The target is an HPF/RaiA family ribosome-associated protein from a Caldilineaceae bacterium.

Target sequence: MTQQNFTFEFLNEIQQLPADAEDRMRQEAESRLQMLGQGRSDLIGAAVSLEPIAETQGKPYLYQARVVAYVRPENIAGVAKGDDPAGALKEALDAVERQVRAQRERLQERTRQAATLGSNERLYELTAHEIYETYAGDVMPDVWLERSRDEIAADLMREAKLNQGDAFYVADQLLVVAEELVDDPTAQRAN

Starting minibinder: SSSRRRNRRRALPLLIALYFLLREYIEAIENGASDDEIEELRRQAIEQELKIAKFLAEVEKEAQ

Predicted starting complex, target first:
């Protein structure tokens, strides 16, 4: 119910891998990654790639599996190598699962004190803060507020190709975020 | 600033697009739009979020 539209991609570059072996590996990876995201809104997709990384006389003997979980706030990748593609994939999946669970534990501790909005409203607020942090960088909020609304909008029109109305709207939201951080440095943020 | 932060700035247009989609989604719910309209906005927001995640993954791969 809560997990919909999970996007799974699987790219196999190992030409010698039998089709039935590839199918079993794809099914296992998809099943494990879907289970990892079940009941959660943070994991929206994953990609798996398999490739040979060493060969002798045209015969591959070492393989790499790469698994990327598309999870907020930061994508998680696992890479493993081995002489067995299925084994390498299993190790990469294990690594991704451990890291996703570890990230979730860290986030649970940070959000325990915050008032909880619905997941969509929280994502909306986190996105505004992420835009602010991406744009403002290391500049302290009180220093950043010395910028005029016009300056911020002009930058957004140039850098994000926004029309004037959208640029001013976003500029106003960034100023609100900056003011909130000056007034309450402990304000909830995506970090 | 770090190269990771500089690389994340390249995603700024994609993040802003997500922000407007999420605003539209929330407004649709608050204004009592149809279930079909709300689900379509939800799908578009998830697709945009995936686009951002893939972009950042590619940028990180290039930096290695």

All structures here, and the effects of every sequence change, are computed rather than measured.

## Tyr25 and Leu50

Will replacing the binder's Tyr25 with Phe and Leu50 with Ile let it engage the target more strongly? No, less strongly, the prediction says, so the starting design remains the incumbent, the best so far.

Tyr25, on the first helix, hydrogen-bonds to the target's Asn120, which Phe cannot do without a hydroxyl. Leu50, on the second helix, rests against the target's Thr7, Ile44 and Tyr70. The candidate has no reliable placement, and either replacement could be responsible.

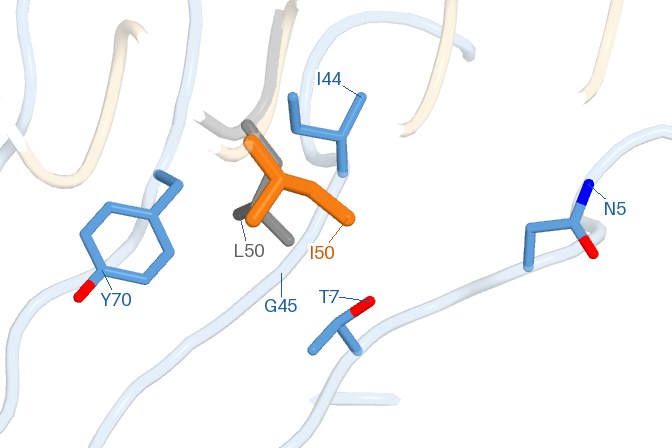
Leu50 to Ile, overlaid on the incumbent's pose near Thr7, Ile44 and Tyr70, with the old side chain gray, the new one orange and target residues blue. Throughout, dashed lines are the polar contacts of just the one model drawn; the text follows the consensus of the predictions, so the two can differ.

## Arg5 and Tyr19

Does changing Arg5 to Leu and Tyr19 to Asn reduce the binder's affinity? Yes, it is predicted to, and the incumbent stays.

Arg5 touches only the target's Gly137, but Tyr19 sits among the target's Tyr124, Thr127, Ala128, Ile131, Tyr169 and Gln173. Small, polar Asn would probably leave that pocket underfilled, though the candidate's pose is too uncertain to show it.

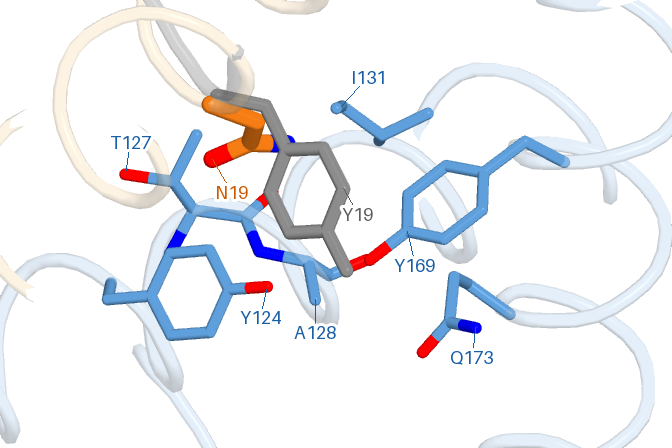
Tyr19 to Asn, overlaid on the incumbent's pose among Tyr124, Ile131, Tyr169 and Gln173.

## Leu15 and Phe20

What do Leu15 to Arg and Phe20 to Asp do to binding? They weaken it in the prediction, and neither is kept.

Leu15 lies against the target's Glu130, and Phe20 against its Asp166, Tyr169 and Val170. No dependable pose emerges. Asp20 would trade a nonpolar surface for a negative charge beside Asp166, a plausible cost, but Arg15 may contribute too.

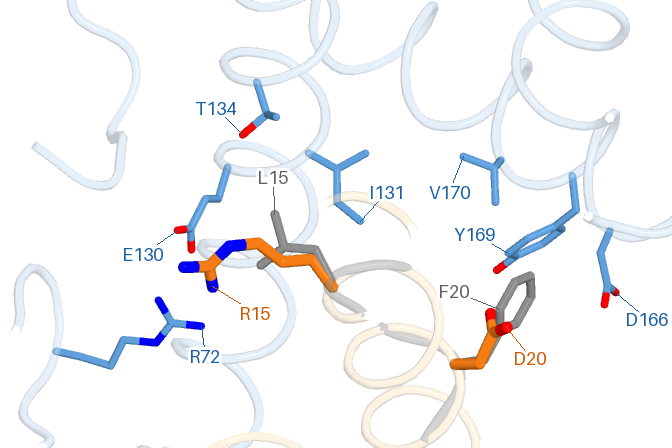
Leu15 to Arg and Phe20 to Asp, overlaid on the incumbent's pose near Glu130, Asp166, Tyr169 and Val170.

## Ser1 and Leu50

Is there any binding penalty from Ser1 to Asn with Leu50 to Ile? None is predicted, and no bonus either, so the incumbent stands.

Position 1 makes no lasting contact as either residue. Ile50 gives up Leu's contacts with the target's Thr7, Ile44 and Tyr70, which therefore look dispensable. That points to Tyr25 to Phe as the likelier culprit in the first candidate.

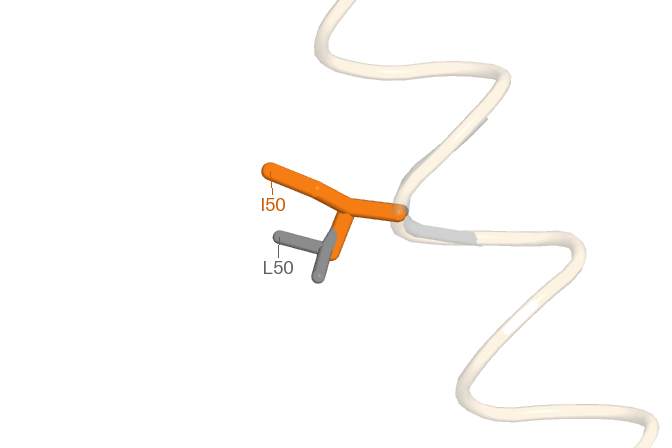
Leu50 to Ile, with the old binder overlaid on the new pose and no target residue close enough to draw.

## Ile16 and Ala53

Would a candidate with Ile16 to Phe and Ala53 to His be preferred for engaging the target? No, the incumbent is expected to bind better.

Ile16 fits against the target's Ile131 and Leu162, and Ala53 against its Tyr70, with a backbone hydrogen bond to Asn75. Both replacements add bulk, so crowding is a reasonable guess, but without a trustworthy pose we cannot say where.

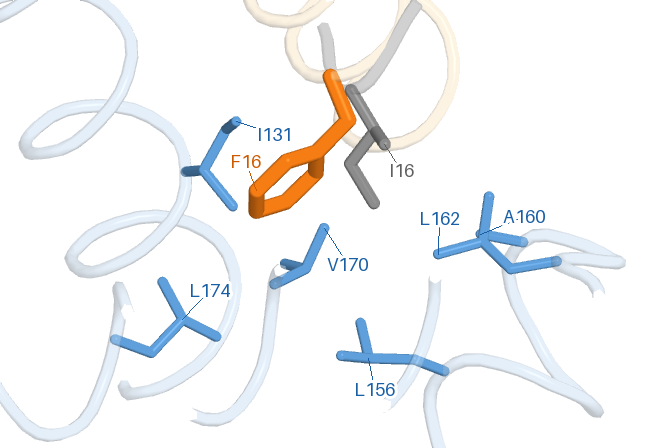
Ile16 to Phe, overlaid on the incumbent's pose near Ile131, Leu162 and Val170.

## Phe20

Does Phe20 to Leu reduce the binder's affinity? No, predicted affinity seems to increase, and this candidate becomes the incumbent.

Leu keeps the contacts with the target's Asp166 and Tyr169 and loses the one with Val170, so the contacts alone do not explain the gain. Perhaps a smaller side chain that is still nonpolar, unlike Asp, lets the helix settle more comfortably.

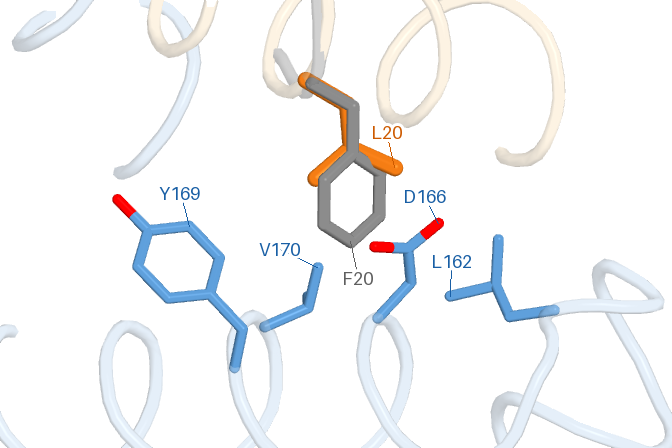
Phe20 to Leu, with the old binder overlaid on the new pose beside Asp166, Tyr169 and Val170.

## Tyr19 and Glu24

Will Tyr19 to Phe and Glu24 to Asp let the binder engage the target more strongly? Yes, far more strongly by the computation, and both are carried forward.

Phe19 gives up Tyr's hydrogen bonds to the target's Tyr124 and Gln173, but keeps all the packing and adds Val170. The binder's Leu20 also reaches Val170, while its Arg23 leaves Tyr124. Position 24 has no steady contact before or after, so Phe19 is the likelier cause, though it is not tested alone. Burying a hydroxyl means stripping away its water, and those hydrogen bonds may not have repaid the cost.

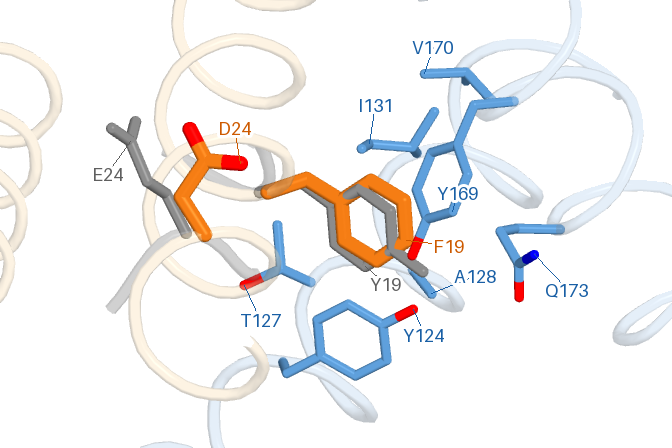
Tyr19 to Phe and Glu24 to Asp, with Tyr124, Ile131, Tyr169, Val170 and Gln173.

## Arg5 and Leu15

Do Arg5 to Leu and Leu15 to Tyr reduce affinity? No, they leave the predicted affinity as it is, and the incumbent holds.

Arg5 now forms a salt bridge with the target's Asp138, whereas Leu5 only grazes its Thr134. Tyr15 keeps Leu's contacts with the target's Glu130 and Ile131 and adds Thr127. Either both positions are tolerant or the effects cancel. Tolerance of Leu5 would also implicate Asn19 in the second candidate.

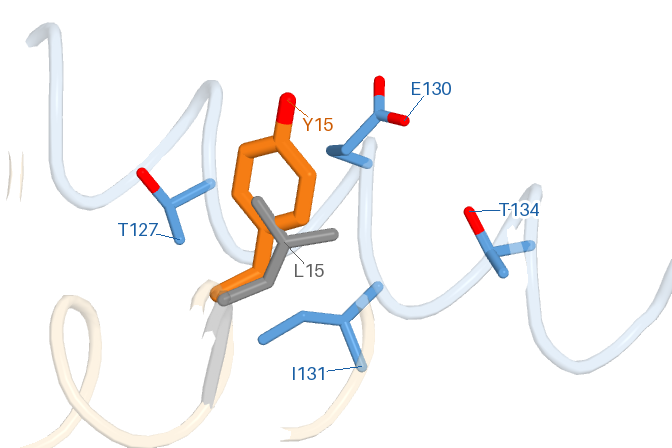
Leu15 to Tyr, beside Thr127, Glu130, Ile131 and Thr134.

## Leu22 and Glu49

What do Leu22 to Phe and Glu49 to Ala do to binding? They weaken modelled binding sharply, and both are dropped.

Leu22 nestles against the target's Asn120, Leu123 and Tyr124, and the larger Phe loses Asn120. Glu49, which in this incumbent lies against Leu123, loses that contact as Ala. Both replacements disturb the same patch, so we cannot divide the blame.

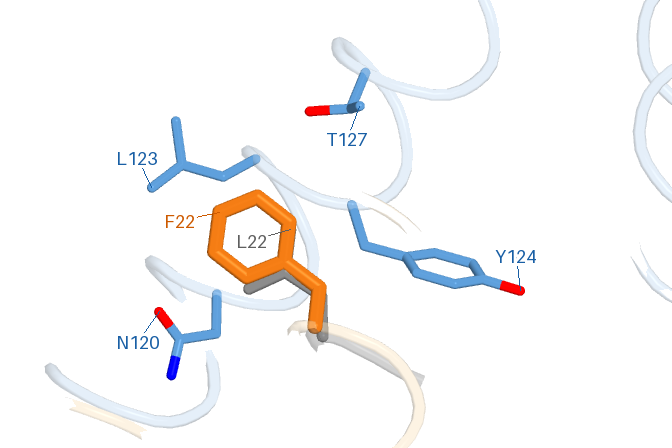
Leu22 to Phe, beside Asn120, Leu123, Tyr124 and Thr127.

## Pro13 and Leu20

Any binding penalty from Pro13 to Gly with Leu20 to Phe? Yes, a large one is predicted, and the incumbent stays.

The candidate finds no convincing pose. Pro13 touches the target's Ala160, and Gly offers no side chain there while making the helix more flexible. Phe20 undoes an earlier gain beside the target's Asp166, Tyr169 and Val170. Both may hurt.

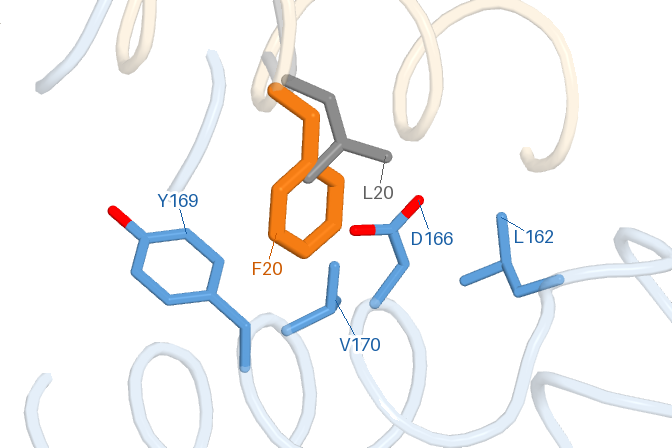
Leu20 to Phe, overlaid on the incumbent's pose near Leu162, Asp166, Tyr169 and Val170.

## Pro13 and Arg42

Would a candidate with Pro13 to Gln and Arg42 to Asn be preferred over the incumbent? Yes, it is predicted to bind better, and it takes over.

Gln13 keeps the contact with the target's Ala160 and adds a hydrogen bond to the backbone of Glu159. It also suits a helix better than Pro or Gly. Asn42 exchanges Arg's contact with the target's Thr116 for a hydrogen bond to Asn120.

Other contacts shift too. The binder's Arg8 gains a hydrogen bond to the backbone of Thr134, Arg9 leans on Glu159, and Ile16 reaches Val170. Meanwhile Arg5 loses its salt bridge, Leu12 leaves Ile131, and Leu20 leaves Val170. This comparison cannot credit either replacement alone.

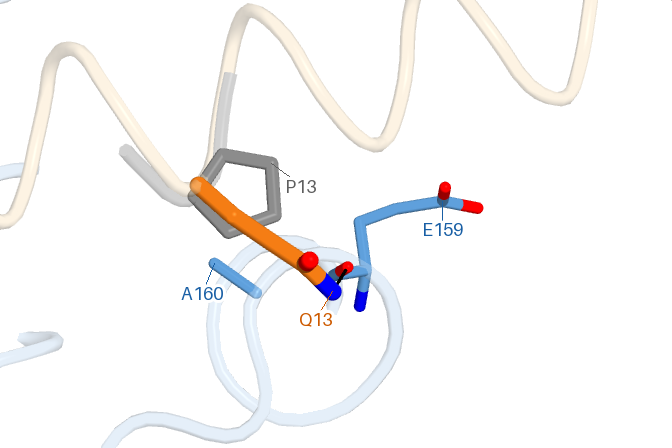
Pro13 to Gln, beside Glu159 and Ala160.

## Leu15

Does Leu15 to His reduce the binder's affinity? No, computed affinity seems steady, and Leu stays.

His covers the same target residues, Glu130 and Ile131. Some second-helix contacts rearrange, including a new salt bridge from the binder's Glu47 to the target's Arg72, with no net benefit. Together with the Tyr candidate, this suggests that position 15 accepts varied side chains.

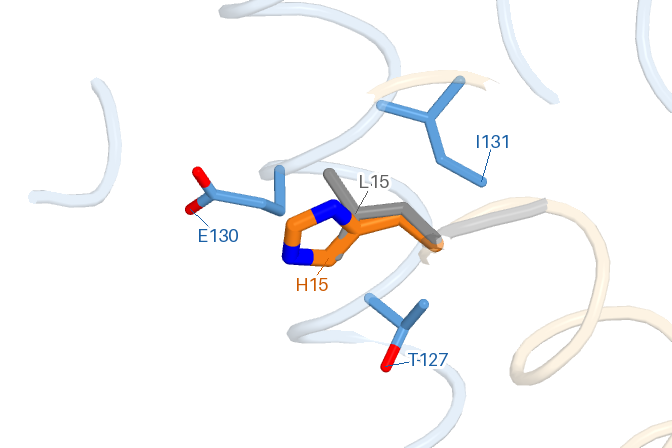
Leu15 to His, with the old binder overlaid on the new pose near Thr127, Glu130 and Ile131.

## Phe19

Will Phe19 to Leu let the binder engage the target more strongly? No, far less strongly in the prediction, so Phe remains.

This single replacement leaves the binder without a reliable pose. Phe19 spans the pocket from the target's Tyr124 and Ile131 to its Tyr169 and Val170. Leu is also nonpolar, so that property is apparently not enough: the pocket seems to need the size and flat shape of a ring.

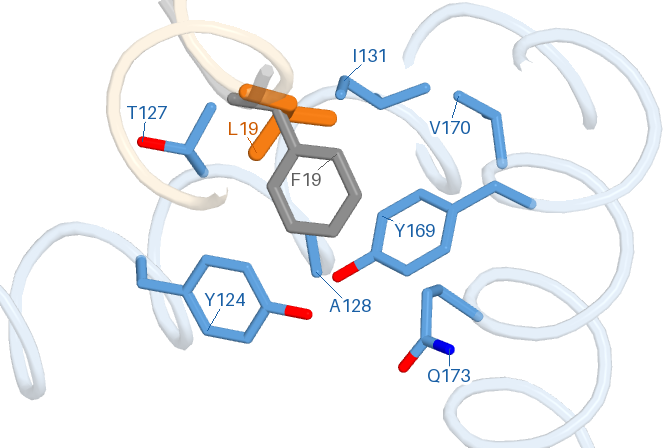
Phe19 to Leu, overlaid on the incumbent's pose among Tyr124, Ile131, Tyr169 and Val170.

## Asn42

Does Asn42 to Ala reduce affinity? No, predicted affinity is about the same, and the incumbent keeps Asn.

The hydrogen bond to the target's Asn120 disappears, while the binder's Leu15 picks up Thr127. That bond therefore seems to matter little. The earlier gain more likely came from Gln13, or from removing Arg42, than from Asn itself.

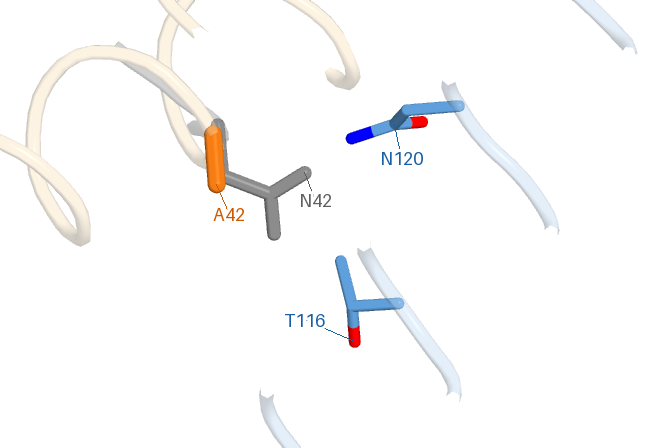
Asn42 to Ala, near Thr116 and Asn120.

## Arg23 and Glu49

What do Arg23 to Met and Glu49 to Arg do to binding? They are predicted to weaken it greatly, and neither is adopted.

Arg23 forms a salt bridge with the target's Asp166 and lies along Tyr169. Met might preserve the packing but cannot pair with the charge. Arg49 reverses a charge beside the target's Leu123. No credible pose results, and although this is a second large loss involving Glu49, each comes with another replacement.

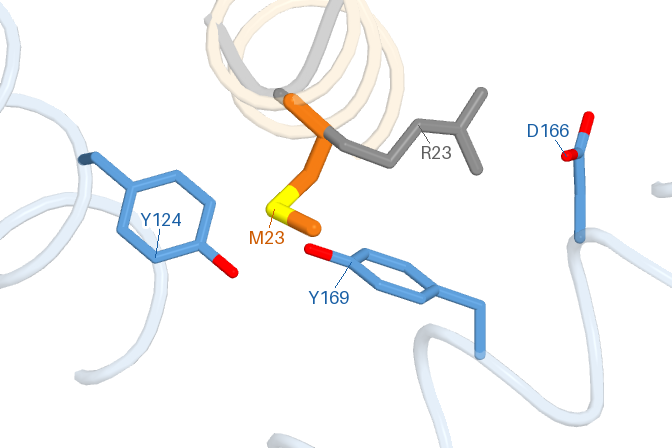
Arg23 to Met, overlaid on the incumbent's pose near Tyr124, Asp166 and Tyr169.

## Leu18 and Ile29

Any binding penalty from Leu18 to Ile with Ile29 to Ser? Yes, a heavy computed penalty, and the incumbent stands.

Leu18 rests on the target's Leu123 and Thr127, whereas Ile, which branches closer to the backbone, only brushes Thr127. Ser29 still meets the target's Leu117 but offers less nonpolar surface than Ile. The binder's Glu30 also comes near the target's like-charged Glu121. Any of these could contribute.

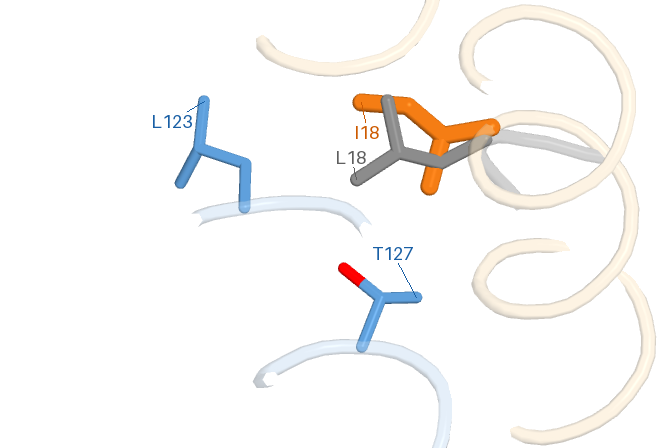
Leu18 to Ile, beside Leu123 and Thr127.

## Arg8

Would a candidate with Arg8 to Trp be preferred for engaging the target? No, neither it nor the incumbent is expected to bind better, so Arg stays.

Arg8 hydrogen-bonds to the backbone of the target's Thr134 and Tyr135. Trp keeps the first bond and lays its ring against Thr134, Tyr135 and Glu159, while the binder's Leu12 loses Thr134. Gains and losses appear to balance.

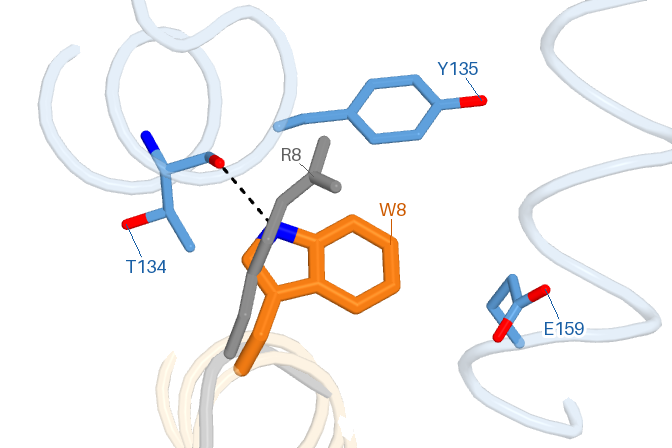
Arg8 to Trp, beside Thr134, Tyr135 and Glu159.

## Arg8 and Leu12

Do Arg8 to Asn and Leu12 to Asp reduce affinity? Yes, predicted affinity seems to fall steeply, and both are discarded.

The pose becomes uncertain. Asn8 may be too short to reach the target backbone as Arg and Trp do. Asp12 puts a charge where Leu lay against the target's Thr134 and Tyr135, not far from its acidic Glu159. The two effects cannot be separated.

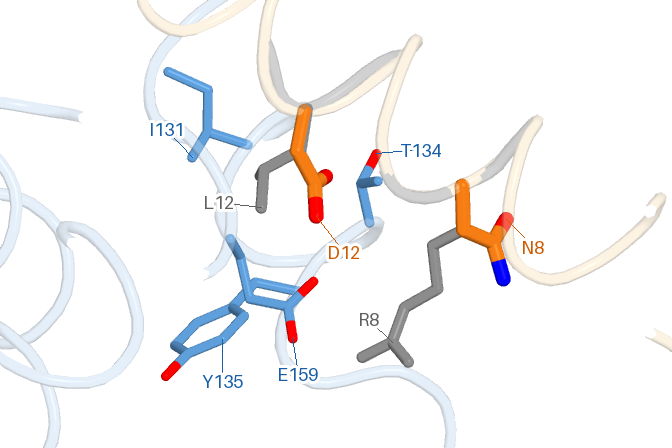
Leu12 to Asp and Arg8 to Asn, overlaid on the incumbent's pose near Thr134, Tyr135 and Glu159.

## What the target wants

The best design overall carries Pro13 to Gln, Tyr19 to Phe, Phe20 to Leu, Glu24 to Asp and Arg42 to Asn. It has a confidently modelled interface and is predicted to bind far better than the starting design.

Final minibinder: SSSRRRNRRRALQLLIALFLLLRDYIEAIENGASDDEIEELNRQAIEQELKIAKFLAEVEKEAQ

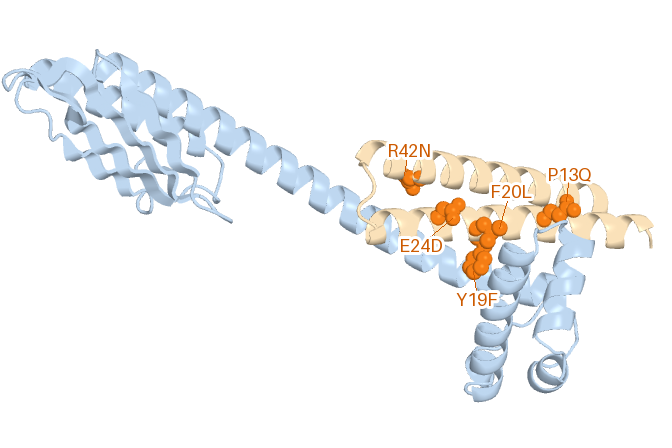
The final complex, with the target pale blue, the binder pale orange and the side chains that differ from the start as orange spheres.

The predictions favor an interface carried by the binder's first helix. At its center they favor Phe19, filling the pocket lined by the target's Tyr124, Ile131, Tyr169 and Val170, with Leu rather than Phe at position 20. Around these, the binder's Leu12, Ile16, Leu18, Leu22 and Ile29 supply nonpolar packing, and its Tyr25 and Glu49 also look worth keeping, although the evidence for all of these comes from paired replacements.

Toward the edges, the favored design uses polar groups with enough reach: the binder's Gln13 to the target backbone at Glu159, Arg9 to the Glu159 side chain, and Arg23 to Asp166. Position 8 accepts Arg or Trp, and positions 5, 15 and 42 show some tolerance.

The predictions argue most clearly against shrinking the ring at position 19. More tentatively, they advise avoiding Asp at 12 or 20, Gly at 13, extra bulk at 16 or 22, Ile at 18, and loss of the charge at 23.